Student: The target is an HTH asnC-type domain-containing protein from Bacteroidota.

Target sequence: MDKLDQTDRKILQLLQQDCRITIKELSEKLYLSNTPVYERVKKLERNGIIKNYVAVLDPEKIDKSMVVFISVSITKHTRDVVEQLRNDALALPEVMEFYITSGSFDAMMKIMVKDMHAFQFFLQEKLSTLEYITRFNSTFVISSSDKIGYDL

Starting nanobody: QVQLVESGGGSAQPGGSLRLSCAVSGSLSNFLRMGWFRQAPGKQRELVARIFSGRGRTNYADSVKGRFTISRDNGWNTVYLQSNSLKPEDSAVYYCNVLALGSSGKDGRDYWGQGTQVTVSS

Predicted structure:
């Protein structure tokens, strides 16, 4: 895999700020013609350095303003059971992220729901169906800050 | 602390019935699922029946389908196992199991009773 050069890094920084930037605008900011800029962007996509282009939504405006991290323990600490837990958890629409962890718990998941009532419904109707779970701990997010984009 | 107490075990004849009860006490807020497990001498503990919260979905071991019925009383924190058409192979210690939230409403864990003996004559 080739190392990212400085032009590639600049393209990625600009795309992370606004991925609707045109090849023309990129070319102007980079002081390059359109064709080599286009080819670099396509190479970054083919190599999987750019994985996807998606809209970033405001969770509060789509009724997903409550974030809860759930750490879980399971009955059998085997790779098969952990993989089954991962697949079952990610099939639930409220589960946004899933992590295999070390320490007191075996996995952690990020849940996004509208409010506490929706979270209790999720526990009763959905989490309860994950039969391998023997213990869990909920950490409710009071406030959060995020940063979009990597420093390159 | 949280305590699960099974009752209703004992001896039965083949074809007879027993109703097992599990009273749950302590600082629990919600039940997420409840179940009965059993363990015969020299064997591993096995699921008999489970009821999930919400819409009350149930799951039964194949060996007891049609003969056993699990139910619960939401207001009394009790789970029942109605065990009909008993067979000698149903003889085992029956354990109550509950996955429930603690008083904070944030943490859940499995709780187990000490078990009640069911003996069906051969």
């Amino acid at each position: 895999m080739d190392k990212l050069d400085q032009t590639d890094r600049k393209i990625l920084q600009l795309l992370q700020q606004d991925c609707r930037i045109t090849i023309k605008e990129l070319s102007e900011k980079l002081y390059l013609s359109n064709t080599p800029v286009y080819e670099r962007v396509k190479k970054l996509e083919r190599n999987g350095i750019i994985k996807n282009y998606v809209a970033v939504l405001d969770p509060e405006k789509i009724d997903k303003s409550m974030v809860v991290f759930i750490s879980v323990s399971i009955t059998k600490h085997t790779r098969d059971v952990v993989e089954q837990l991962r697949n079952d958890a990610l099939a639930l629409p409220e589960v946004m992220e899933f992590y295999i962890t070390s320490g007191s718990f075996d996995a952690m998941m990020k849940i996004m729901v509208k409010d506490m009532h929706a979270f209790q419904f999720f526990l009763q109707e959905k989490l309860s169906t994950l039969e391998y779970i023997t213990r869990f701990n909920s950490t409710f997010v009071i406030s959060s800050s995020d940063k979009i984009g990597y420093d390159l | 602390q949280v305590q699960l107490v099974e009752s209703g075990g004992g001896s039965a004849q083949p074809g007879g019935s027993l109703r097992l009860s599990c009273a749950v006490s302590g600082s629990l807020s919600n039940f997420l699922r409840m179940g009965w497990f059993r363990q015969a001498p020299g064997k591993q503990r096995e699921l008999v029946a489970r009821i999930f919260s919400g819409r009350g979905r149930t799951n039964y071991a194949d060996s007891v389908k049609g003969r056993f019925t699990i139910s619960r009383d939401n207001g009394w924190n009790t789970v029942y196992l109605q065990s009909n058409s008993l067979k000698p192979e149903d003889s085992a210690v029956y354990y109550c199991n509950v996955l429930a939230l603690g008083s904070s409403g944030k943490d859940g864990r499995d709780y187990w009773g000490q078990g009640t003996q069911v003996t069906v004559s051969s």

Tutor: All structures and binding outcomes here are computed predictions, not experimental measurements.

Student: The first mutant is R55H+G108Y. Binder R55 forms a salt bridge with target E125, and G108 pairs backbone to backbone with target F136. What happens?

Tutor: It underperforms the start by a wide margin in silico, with no reliable binding pose. Losing the salt bridge or crowding the paired backbones could each be responsible. The start remains the working design.

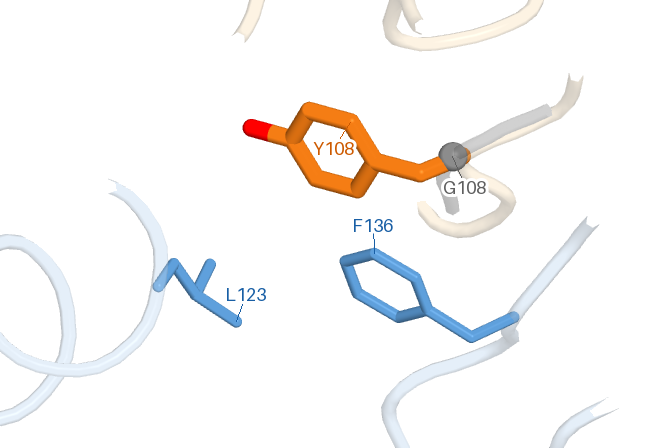
G108Y near target L123 and F136, with the old side chain gray, the new one orange and target residues blue. Throughout, dashed lines are the polar contacts of just the one model drawn; the description keeps to bonds found in a majority of the models.

Student: What about R33T+G108L+R109S? Binder R33 hydrogen-bonds to the target backbone at S128, L130, E131 and I133. G108 pairs with target F136, and R109 rests against target R135.

Tutor: This mutant underperforms badly in silico and cannot be placed with confidence. Threonine probably cannot reach the backbone oxygens that arginine does, though the other mutations may also matter.

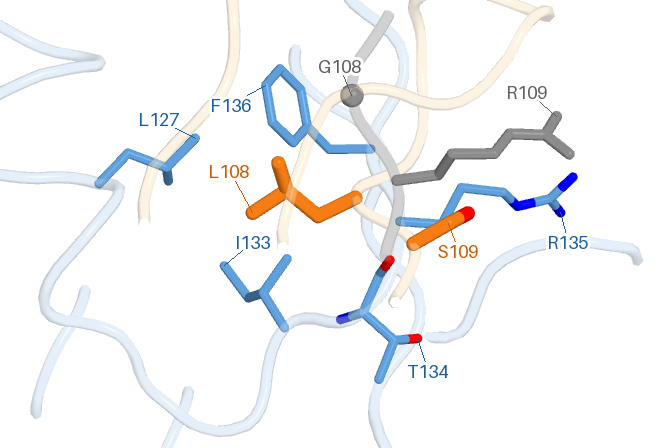
G108L+R109S laid onto the earlier pose, beside target T134, R135 and F136.

Student: R33Y+F52L+D107S replaces that same arginine. F52 lies against target S128 and T129, and D107 hydrogen-bonds to target N137. How does it fare?

Tutor: In silico it greatly underperforms, and no dependable pose emerges. Binder G108 is intact here, so lost side-chain hydrogen bonds are a plausible cause.

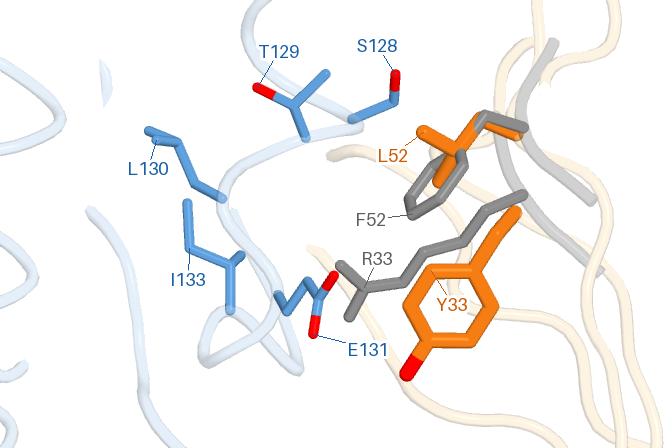
R33Y+F52L laid onto the earlier pose, near target S128, T129, L130, E131 and I133.

Student: And L32F+F52T+K106Y? L32 touches target L123, Q124 and F136, while F52 covers target S128 and T129. K106 pairs with the backbone of target S138 and leans on target F140.

Tutor: It roughly ties the working design and is not kept. Y106 reaches target M116, F119 and F140, and F32 sits against target L123, L127, S128 and F136. However, T52 only grazes target S128, and binder R33 and R57 lose hydrogen bonds to target S128 and E125, respectively. Gains and losses may cancel.

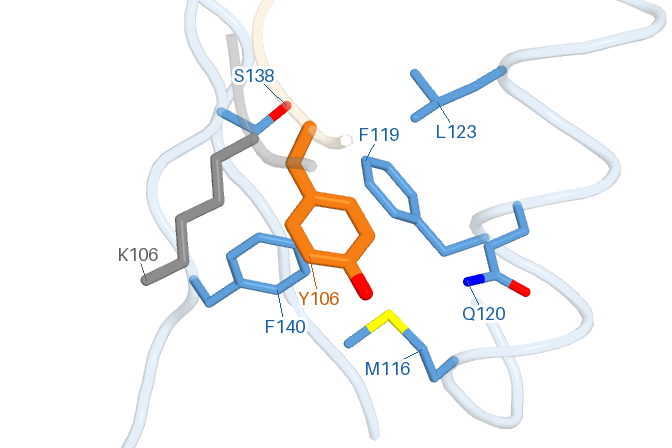
K106Y among target M116, F119, S138 and F140.

Student: In N30Y+G108T+D110S, N30 has no lasting target contact, while G108 and D110 pair with the backbones of target F136 and T134. What is predicted?

Tutor: It underperforms severely in silico, leaving its placement uncertain. A branched threonine at 108 may disturb the pairing with the target strand, but that mutation is not isolated.

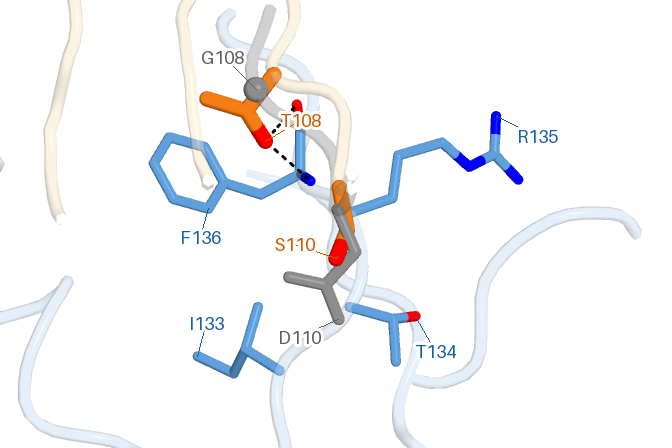
G108T+D110S alongside target I133 through F136.

Student: How about F52I+S53D? F52 contacts target S128 and T129, and S53 just brushes target Q124.

Tutor: Performance is about unchanged, so the working design stays. I52 makes a backbone hydrogen bond to target S128, and binder F31 gains one to target Q124. Possibly offsetting these, D53 sits near the like charge of target E125, and binder R50 and R57 lose bonds to target E131 and E125.

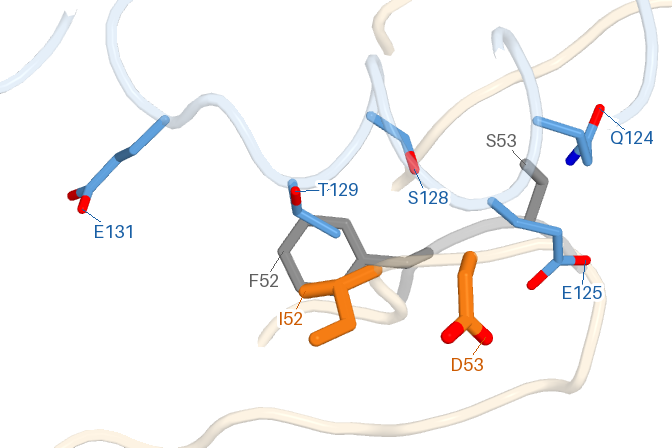
F52I+S53D near target Q124, E125, S128 and E131.

Student: Next is L32S+R50Y+G108Y. L32 rests on target L123, Q124 and F136, R50 forms a salt bridge with target E131, and G108 pairs with target F136.

Tutor: The mutant underperforms heavily in silico, without a trustworthy pose. It removes a hydrophobic side chain and a charge while adding bulk at 108, and any of these could hurt.

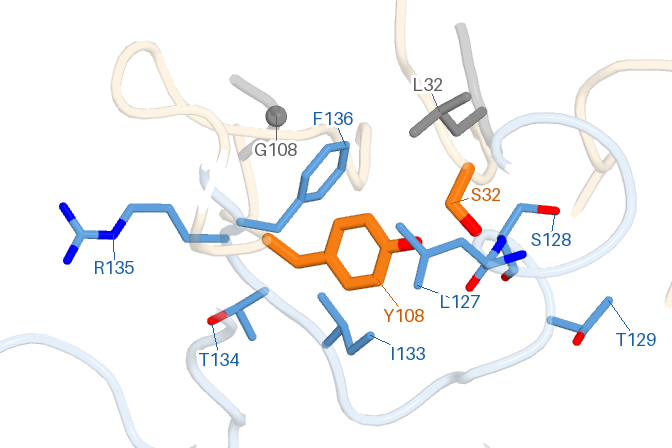
L32S+G108Y laid onto the earlier pose, near target L127, S128, T134 and F136.

Student: What of L32V+R33P+D110L? L32 has those same contacts, R33 holds the target backbone around E131, and D110 pairs with target T134.

Tutor: It underperforms in silico, and the pose shifts. L110 keeps the backbone pairing, but V32 has no stable contact and P33 lies against target Q124. Binder R50 loses its salt bridge and F52 its packing. Proline cannot donate arginine's hydrogen bonds, which may explain the shift.

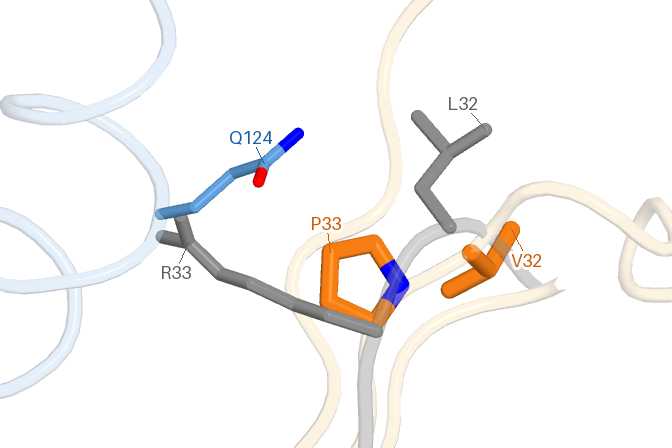
L32V+R33P near target Q124, with the old binder laid onto the new pose.

Student: N30A+D110E changes N30, which has no steady partner, and D110, which pairs with and rests against target T134. The result?

Tutor: This one outperforms the start in silico and becomes the working design. A30 still has no partner, E110 keeps the same contacts, and binder R57 loses its hydrogen bond to the backbone of target E125. The contacts do not explain the gain.

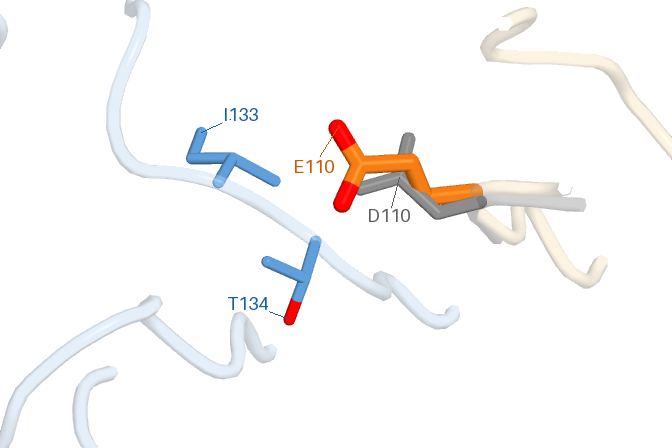
D110E beside target I133 and T134.

Student: And G108H+R109Y? G108 pairs with target F136, while R109 lies against target R135, positive beside positive.

Tutor: It sharply underperforms the new working design in silico. H108 keeps the pairing and presses on target F136, and Y109 contacts target R135. But binder L101 comes off target F136, K106 loses its backbone pairing with target S138, and S53 loses a hydrogen bond to target Q124. Histidine's bulk may displace its neighbours.

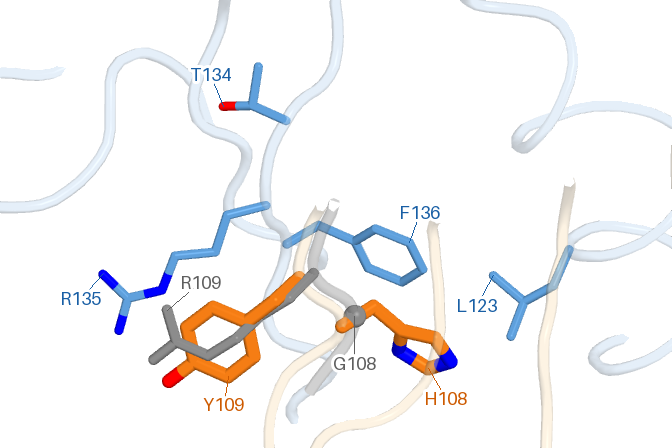
G108H+R109Y with target L123, T134, R135 and F136.

Student: What about G54A+L99F+R109Y? G54 skims target Q124 and E125, L99 scarcely reaches target T134 and F136, and R109 adjoins target R135.

Tutor: In silico it outperforms the working design, and all three mutations carry forward. A54 pairs with the backbone of target Q124 and touches target E125. F99 spreads across the target from I133 to F136, and Y109 stays against target R135 without the like charge. Fuller packing and less repulsion probably help, though their shares cannot be separated. Since R109Y is tolerated here, G108H looks the likelier problem in the previous mutant.

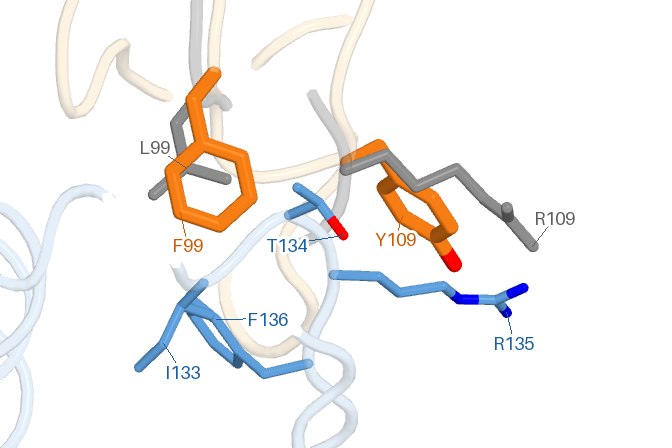
L99F+R109Y along target I133 through F136.

Student: In G102D+K106V+G108A, G102 has no persistent contact, K106 hydrogen-bonds to target S138 and touches target F140, and G108 pairs with target F136. How does it do?

Tutor: It outperforms in silico and takes over as the working design. V106 nestles against target F119, S138 and F140, keeping a backbone hydrogen bond to S138. A108 retains its pairing and adds packing against target F136, while D102 stays free. Valine plausibly suits the aromatic patch, and a methyl group may fit at 108 where larger groups do not.

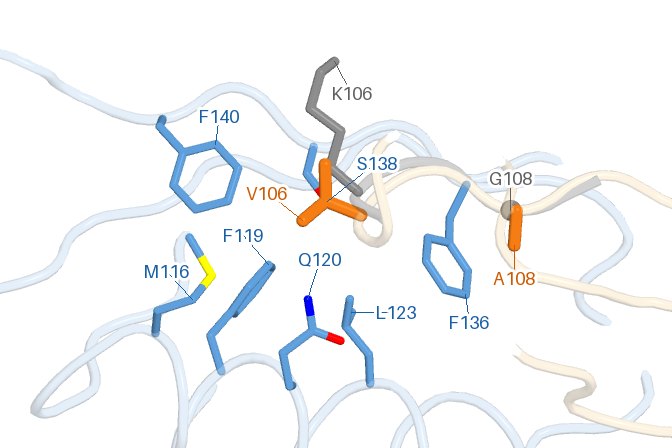
K106V+G108A near target F119, F136, S138 and F140.

Student: Then F52L+L101F+G105S? F52 now rests on target T129 and E131, L101 touches target Q124 and F136, and the G105 backbone hydrogen-bonds to target Q120.

Tutor: By a large margin, it underperforms in silico. L52 keeps only target E131, F101 keeps only target F136, and S105 loses steady contact. The binder's CDR3 loop may need glycine's flexibility or leucine's shape to settle against the target helix.

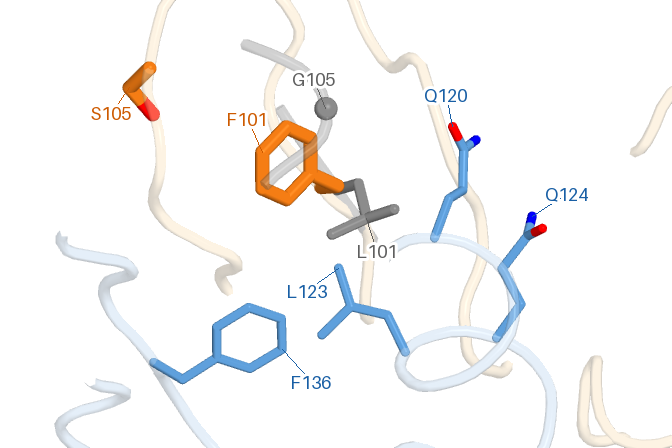
L101F+G105S with target Q120, L123, Q124 and F136.

Student: How does L32Y+F52K+D107E compare? L32 contacts target Q124, S128 and F136, and F52 contacts target T129 and E131. D107 hydrogen-bonds to target N137 and the S138 backbone.

Tutor: It underperforms in silico, even though K52 and E107 form salt bridges with target E131 and R135, and Y32 adds target L123. Binder N59, F99 and L101 lose contacts with target E131, I133 and Q124, respectively. Charged groups give up water to pair, so the new bridges may not repay those losses.

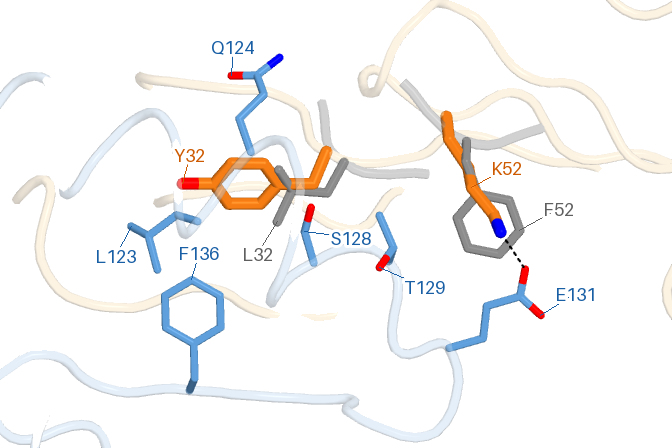
L32Y+F52K near target L123, T129, E131 and F136.

Student: And S53N+D107G? S53 lightly touches target Q124, while D107 sits against target N137 and makes those hydrogen bonds.

Tutor: The mutant underperforms the working design in silico. N53 still only brushes target Q124, G107 hardly meets target F136 and N137, and binder G105 loses its bond to target Q120. Removing the side chain at 107 seems the likelier cause.

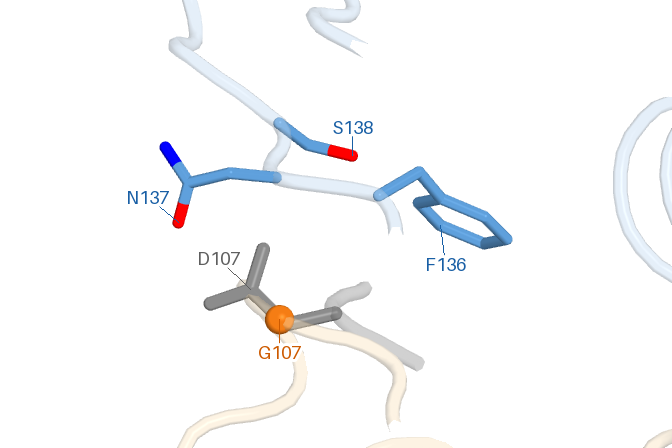
D107G beside target F136, N137 and S138.

Student: What happens with F52L+D107W? F52 lies on target T129 and E131, and D107 bonds to target N137 and S138.

Tutor: It comes out about level and is not adopted. L52 keeps the same partners, while W107 trades hydrogen bonds for packing against target F105, R135 and N137. That packing may compensate for the lost polar contacts.

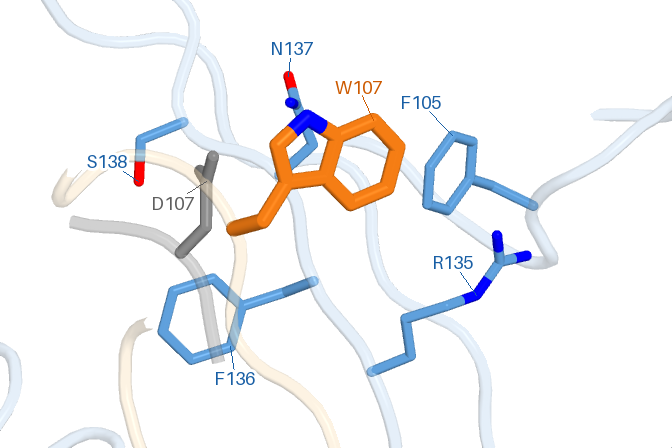
D107W with target F105, R135, N137 and S138.

Student: Which design is best overall?

Tutor: The one carrying N30A+G54A+L99F+G102D+K106V+G108A+R109Y+D110E. It far outperforms the start in silico, with a confidently predicted interface.

Final sequence: QVQLVESGGGSAQPGGSLRLSCAVSGSLSAFLRMGWFRQAPGKQRELVARIFSARGRTNYADSVKGRFTISRDNGWNTVYLQSNSLKPEDSAVYYCNVFALDSSGVDAYEYWGQGTQVTVSS

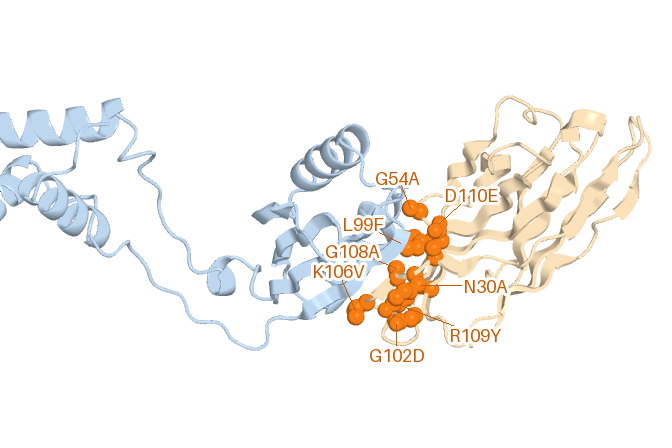
The final complex, with the target pale blue, the binder pale orange and side chains that differ from the start as orange spheres.

Student: So what does this target want from a binder?

Tutor: The predictions favor a CDR3 running along the target strand, with the backbones of binder 106, 108 and 110 bonded to target S138, F136 and T134. They favor a small residue at 108, valine at 106 against target F119 and F140, phenylalanine at 99, and uncharged tyrosine at 109 beside target R135. Position 107 seems to need a side chain that reaches target N137, while binder L101 and G105 meet the target helix.

Elsewhere, they favor hydrophobic residues at binder 32 and 52, R33 against the target loop's backbone, and R50 opposite target E131. They disfavor mutants that replace R33, strip the side chain from 107 or put something much bigger than alanine at 108, and extra salt bridges do not guarantee a gain. Because the mutations come in groups, each single-position preference remains an inference.